# Substitutions in a minibinder against a PaREP1 family protein

The target is a PaREP1 family protein from Thermoproteaceae.

Target sequence: MSSIPLKLSKPWKDTEEYRKGRLLEARYESELALKFLDAGLYRNAAGKAFQAWKALLAALAVNYSDELARRFKGIRGTRDGKRVSLTDFIIAFMPIGYMLAVAKVL

Starting minibinder: EEEFDEEFSEEDIEEMAKLLKKMLKAADSGNGSSSPEKKAFMRLTKSALQAILAAARGGGPERKEVIRELLRSFLEMLEKL

Predicted structure:
Amino acid sequence: MSSIPLKLSKPWKDTEEYRKGRLLEARYESELALKFLDAGLYRNAAGKAFQAWKALLAALAVNYSDELARRFKGIRGTRDGKRVSLTDFIIAFMPIGYMLAVAKVL
Amino acid sequence: EEEFDEEFSEEDIEEMAKLLKKMLKAADSGNGSSSPEKKAFMRLTKSALQAILAAARGGGPERKEVIRELLRSFLEMLEKL
């Protein structure tokens, strides 16, 4: 069973387990990028390298919530009816529109 | 050449290039006071962005070994986290 970011509701429950899962994801995606590179599929390799960076950002962001909270304010609703801060939403989902802003904070 | 459903756009590529340029400029200033954790993050991000941009912006056989080295370096640094 691979480490899958479907544990996204856990960053506020167990930050270390979340961090470890995202770091494993970054490793798997990087290995896939290398396999695509070896096959001469450069755009696929770029896509997997991007996924690896996204996972890295999520893993690191979980321990920088205070800094992120100063930058990203607001509340978001989840599908199960719960409300989470914008910061927790960003850490859990790492939406592409926030990745560069998160990287600049870190 | 196979197109894959891509999660980043050409606009994202340009923003990544701007971020990388800023990071390289800051490194040229020669600071040495950053914490080890920040240094590791900066090195990881530099390697990732360089690999993404090299592969996305005209990856080919001439850049294959450079991209491989960048991805290998990223992996080695990840294993230390």

All structures here are computed rather than measured, as is every judgment that a change strengthens, weakens or maintains binding.

## Variant 1: L78K

L78K ranks far worse than the parent sequence, meaning the best design so far. In the binder's third helix, L78 lies against target A26 and R27. With lysine, the complex cannot be modelled confidently. A positive charge probably suits neither the small nonpolar alanine nor the like-charged arginine.

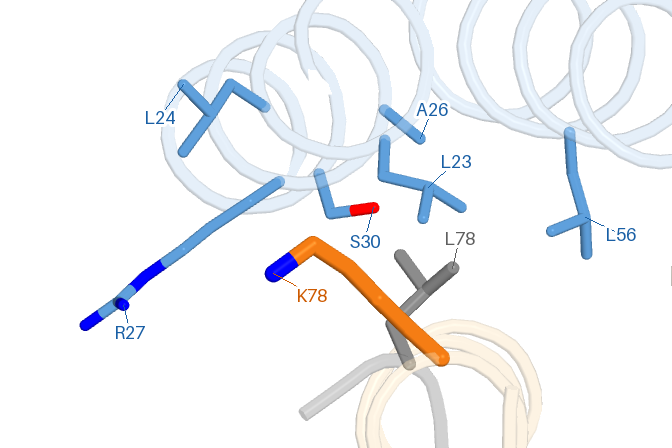
L78K near target A26 and R27, with the old side chain gray, the new one orange and target residues blue. The close-ups each come from a single predicted structure, whose polar contacts are dashed; the text follows the consensus of the predictions, so the two can differ.

## Variant 2: D12L

D12L leaves the ranking about level and is not kept. This first-helix position touches target I96 as aspartate and target F50 as leucine. Leucine is the more natural partner for a nonpolar surface, but exchanging one contact for another brings no clear predicted benefit.

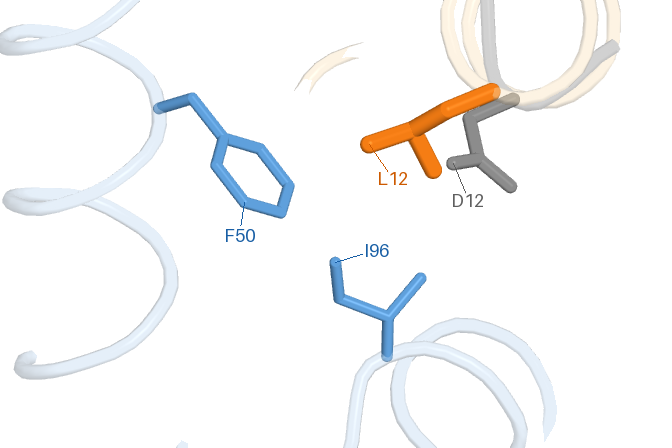
D12L with target F50 and I96.

## Variant 3: A26E + L75I

A26E + L75I ranks better and becomes the parent sequence. Binder A26, in the first helix, had no stable contact, whereas glutamate reaches target L100 and forms a salt bridge with K104. In the third helix, I75 keeps leucine's contacts with target R27 and S30 but leaves E31.

The binder also repositions, bringing its I13, M16 and L19 against target R43, G47 and F50, respectively, while giving up some third-helix packing. The salt bridge is a plausible contributor, but neither substitution is tested alone.

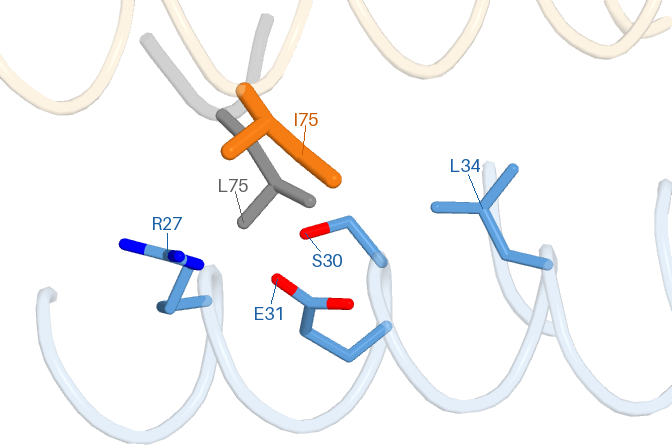
L75I with target R27, S30, E31 and L34.

## Variant 4: E7Y

With E7Y the design ranks better, and tyrosine joins the parent sequence. In the binder's N-terminal loop, E7 now only grazes target N44, and Y7 only grazes R43, so local packing hardly explains the gain. The effect may be indirect: binder E37 acquires a salt bridge with target R19, although binder L81 loses its backbone hydrogen bond to that residue.

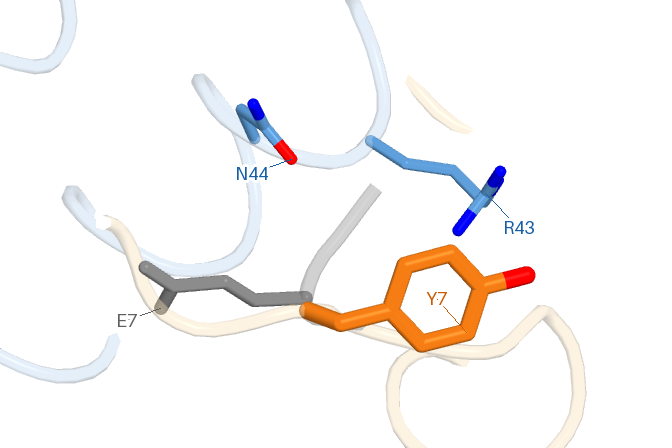
E7Y with target R43 and N44.

## Variant 5: K46I

K46I ranks far worse. Neither side chain at this second-helix position touches the target consistently, yet the binder shifts, and its M16 and L19 leave target G47 and F50. Lysine may support the binder's own fold, since β-branched isoleucine is less favorable in a helix, but the contacts do not establish a cause.

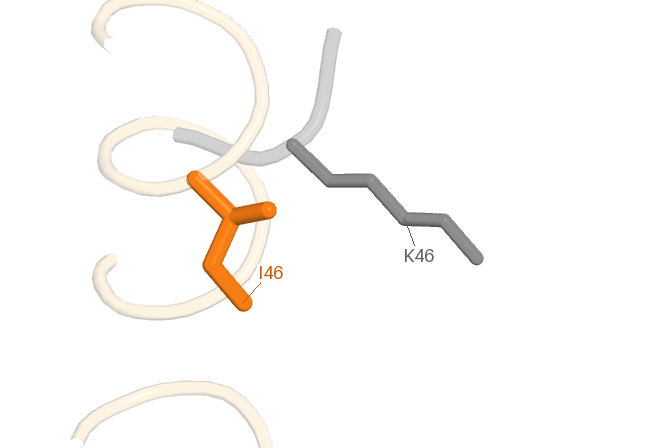
K46I, with no target residue near enough to draw.

## Variant 6: F8M + K46I

The pair F8M + K46I also ranks far worse. In the N-terminal loop, M8 retains phenylalanine's backbone hydrogen bond to target R43 and its contact with G47, and adds A46. Binder I46 still has no stable partner, and the first helix loses packing as the binder moves. K46I alone is enough for a drop of this kind, and methionine does not rescue it.

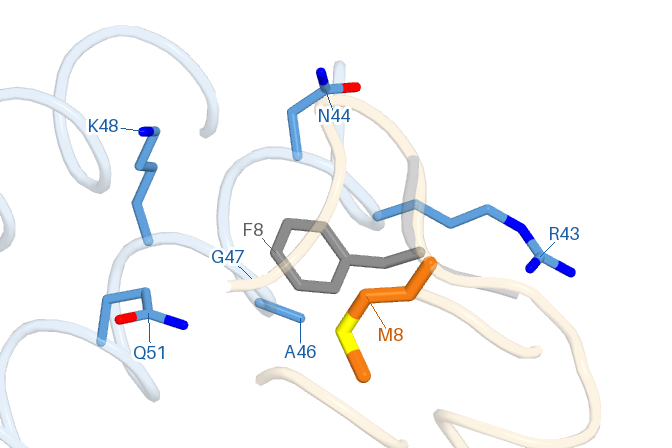
F8M with target R43, A46 and G47.

## Variant 7: R68K

Arginine to lysine, R68K, ranks far worse. In the third helix, K68 preserves the salt bridge with target D38 and adds packing against L34 and L37. Elsewhere, the bridge between binder E37 and target R19 disappears. Charge alone seems insufficient here, and arginine's longer reach and broad guanidinium group may position the helix better.

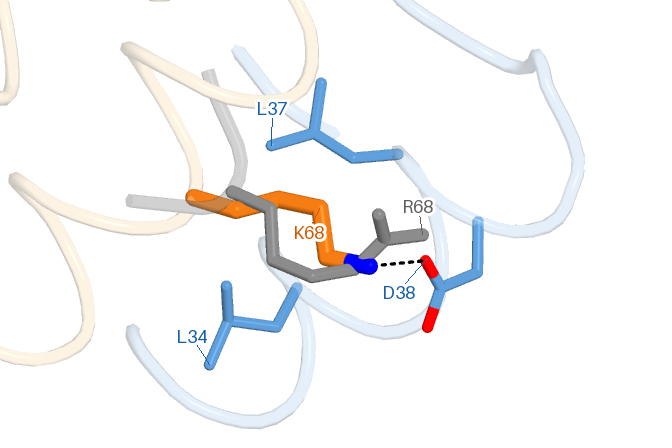
R68K with target L34, L37 and D38.

## Variant 8: F8M + R68K

F8M + R68K ranks worse. Binder M8 holds on to target R43 and G47 and adds A46, while binder K68 again pairs with D38 and lies against L34 and L37. Binder I13 and M16 lose target A46 and G47. The decline is milder than with R68K alone, so methionine may partly compensate in this background.

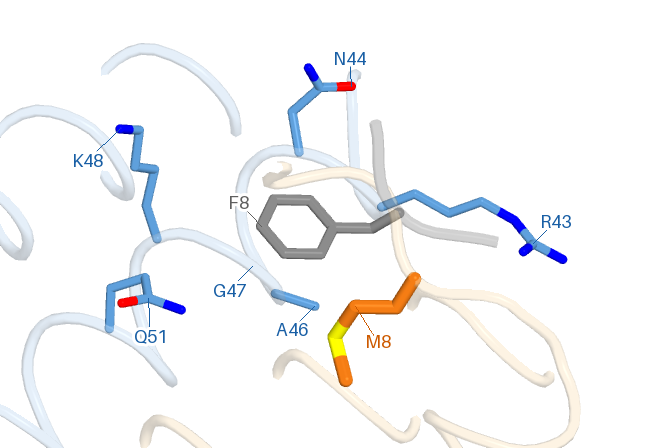
F8M with target R43, A46 and G47.

## Variant 9: D5M + R68F

D5M + R68F ranks far worse, and no reliable binding arrangement emerges. Binder D5, in the N-terminal loop, only brushed target F36, whereas binder R68 paired with D38. Phenylalanine cannot form that salt bridge, which makes it the likelier cause, though a contribution from D5M cannot be excluded.

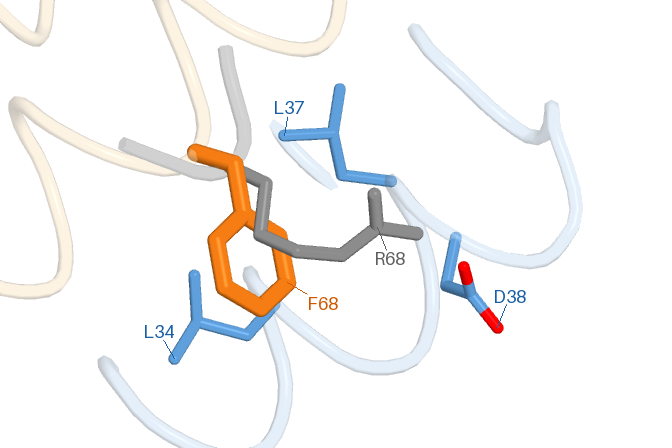
R68F with target L34, L37 and D38.

## Variant 10: I67Y

The ranking is far worse with I67Y. In the third helix, I67 rests against target L37 and Y42. Tyrosine keeps L37, trades Y42 for A45 and A49, and hydrogen-bonds to the A45 backbone. Meanwhile, binder I13, M16 and E37 lose contacts. The larger ring may gain its new partners at the expense of the overall fit.

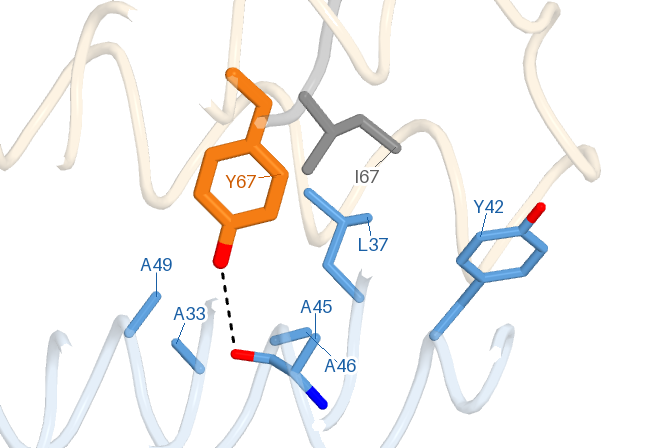
I67Y with target L37, Y42, A45 and A49.

## Variant 11: F8M + K64R

F8M + K64R ranks far worse. Binder M8 keeps the contacts with target R43 and G47. In the third helix, K64 lay against target L37 and D38 and hydrogen-bonded to the D38 backbone, but arginine retains only L37. Losing that bond could matter, although K64R is not tested by itself.

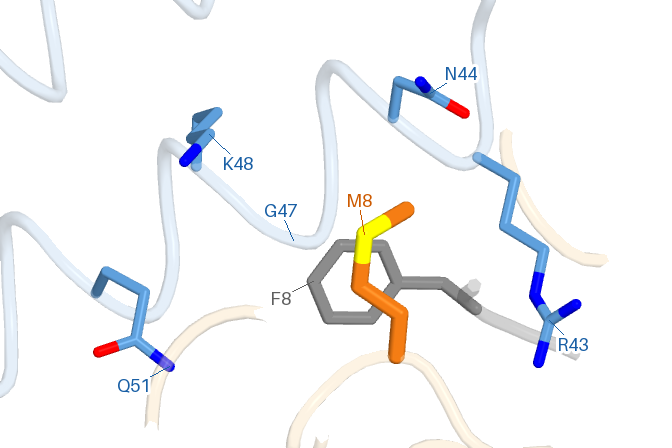
F8M with target R43 and G47.

## Variant 12: K38Q

K38Q ranks worse. In the second helix, K38 touches target L106 and donates a hydrogen bond to the A103 backbone. Glutamine keeps the packing but loses the bond, and neighboring binder E37 no longer pairs with target R19. The shorter, neutral side chain probably reaches the backbone carbonyl less effectively.

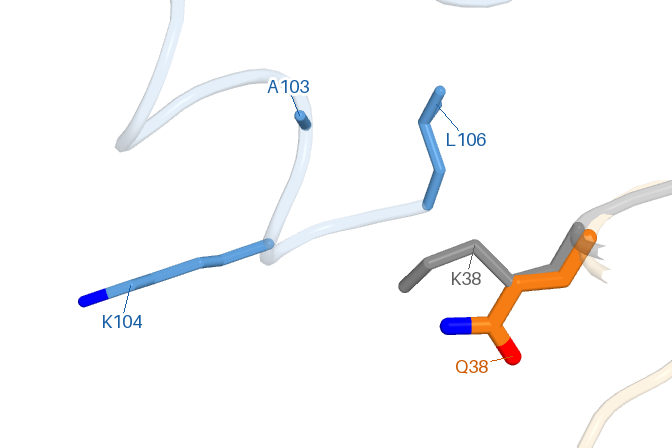
K38Q with target A103, K104 and L106.

## Variant 13: L78M

Substituting methionine, L78M, ranks far worse. Binder M78 still touches target A26 and R27, but binder F41 loses target A103 and binder F74 loses S30. Both lysine and methionine are long, flexible and unbranched, which suggests that this position depends on leucine's compact shape as well as its hydrophobicity.

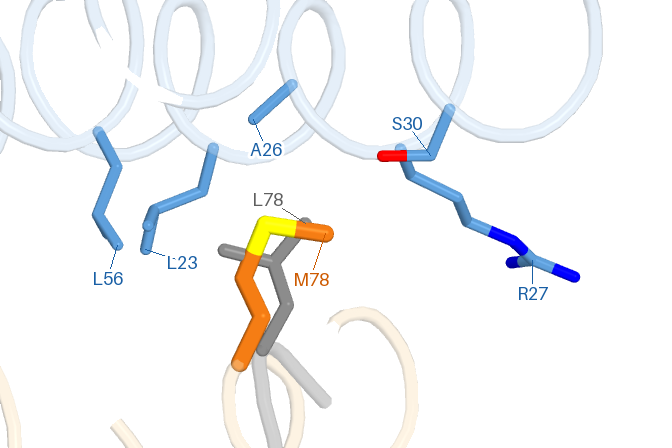
L78M with target A26 and R27.

## Variant 14: F8M + M23I

F8M + M23I ranks about the same as the parent sequence and is not adopted. Binder M8 stays against target G47 but loses the backbone bond to R43. In the first helix, I23 keeps methionine's contacts with target W53, L100 and A103, giving up M99. This nonpolar patch appears to tolerate a change of shape, at least alongside F8M.

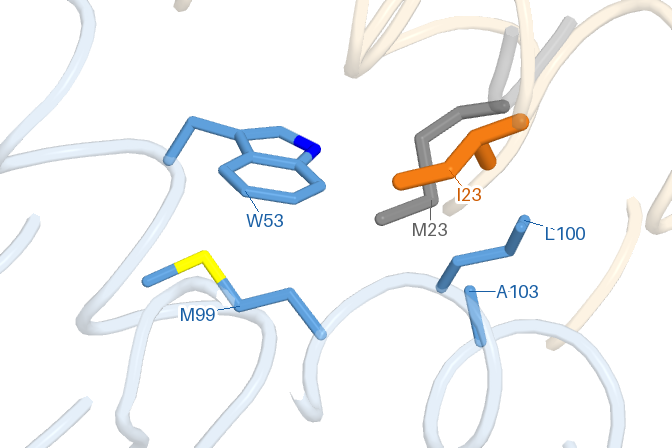
M23I with target W53, M99, L100 and A103.

## Variant 15: E1D + F8M

Together, E1D + F8M rank worse. At the binder's N-terminus, E1 skims target Y28 and L32, while the shorter aspartate makes no lasting contact. Binder M8 keeps target G47 without the R43 bond, and the bridge from binder E37 to target R19 is lost. These changes do not reveal which substitution is responsible.

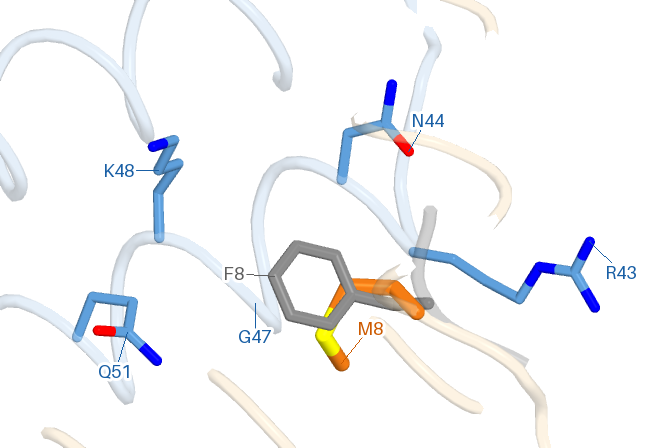
F8M with target R43 and G47.

## Variant 16: I52V

I52V ranks far worse. From the second helix, I52 packs against target A46 and F50, whereas valine, one carbon smaller, scarcely reaches A46. Binder I13, M16 and L20 also lose contacts in this region. Isoleucine probably fills a space on which the surrounding packing depends.

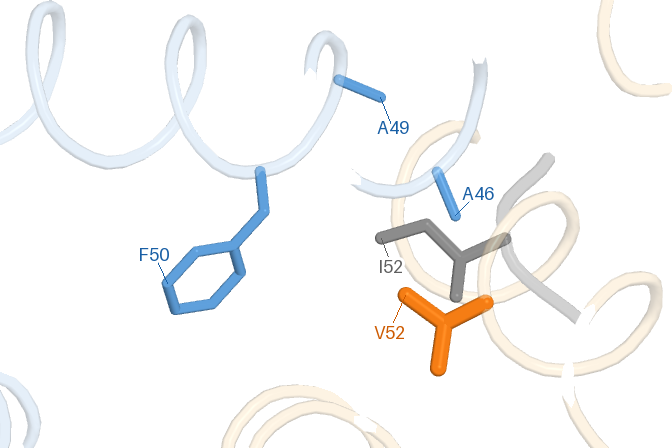
I52V with target A46, A49 and F50.

## Variant 17: F41I

With F41I, the ranking is far worse. In the second helix, F41 sits among target W53, L56, L57, L60, A103 and L106. Isoleucine keeps only L60, and the binder shifts. A broad aromatic ring seems necessary to span this hydrophobic pocket.

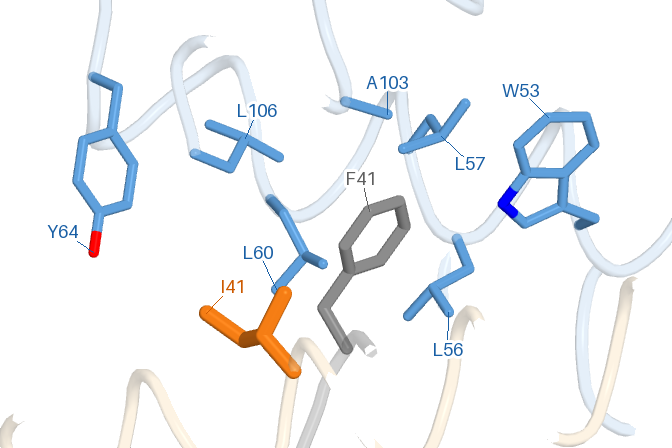
F41I with target W53, L56, L57, L60, A103 and L106.

## Variant 18: F8M + E79K

F8M + E79K ranks worse. Binder M8 again touches target G47 without bonding to R43. In the third helix, E79 lies against target R27, and lysine keeps that contact while placing two positive charges close together. Repulsion is a reasonable explanation, but its effect cannot be separated from that of F8M.

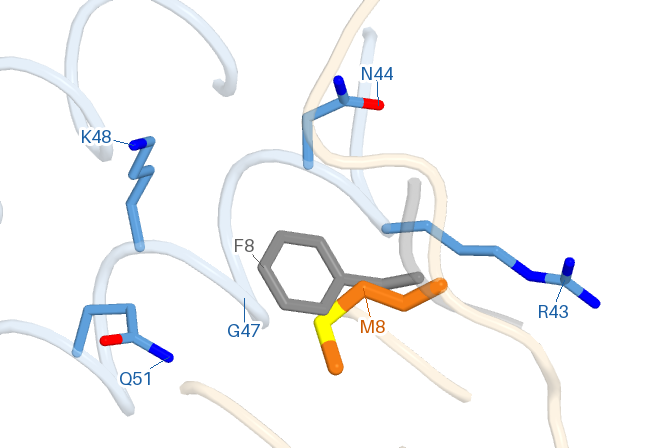
F8M with target R43 and G47.

## The resulting design

The best design is variant 4, which carries E7Y + A26E + L75I. It ranks far better than the starting minibinder, and its interface is predicted with confidence.

Final sequence: EEEFDEYFSEEDIEEMAKLLKKMLKEADSGNGSSSPEKKAFMRLTKSALQAILAAARGGGPERKEVIRELLRSFIEMLEKL

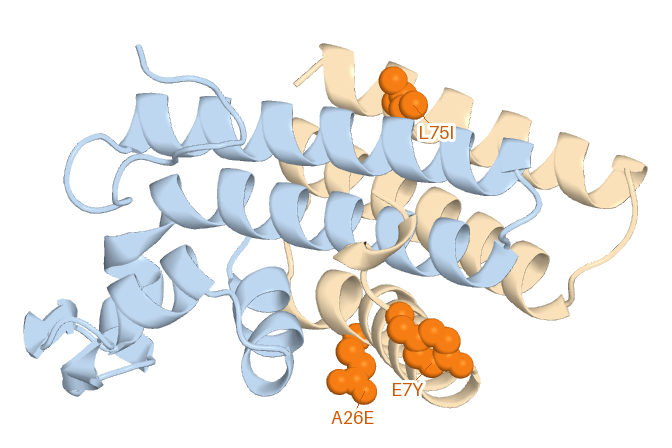
The whole final complex, with the target pale blue, the binder pale orange and side chains that differ from the start as orange spheres.

## What this target wants from a binder

The predictions favor closely fitted nonpolar side chains against the target's helices. Binder position 41 suits an aromatic ring in the pocket lined by target W53, L57 and L60. Position 52 suits isoleucine against target A46 and F50, position 67 isoleucine against L37 and Y42, and position 78 leucine against A26 and R27. Binder M16, L19, L20 and M23 cover the patch around target F50, W53 and M99, with some apparent latitude at 23.

Around this core, the models favor specific polar partners: binder R68 for target D38, K64 for the D38 backbone, and K38 for the A103 backbone. Binder E26 and E37 complement target K104 and R19, although neither bridge is tested in isolation. Tyrosine at binder position 7 and lysine at 46 are preferred to the alternatives examined, despite little or no direct contact.

The predictions argue against shrinking binder F41 or I52, enlarging I67, or placing positive charge beside target R27. They also discourage treating similar residues as interchangeable, since lysine for arginine, methionine for leucine and valine for isoleucine each bring a large predicted loss at this interface.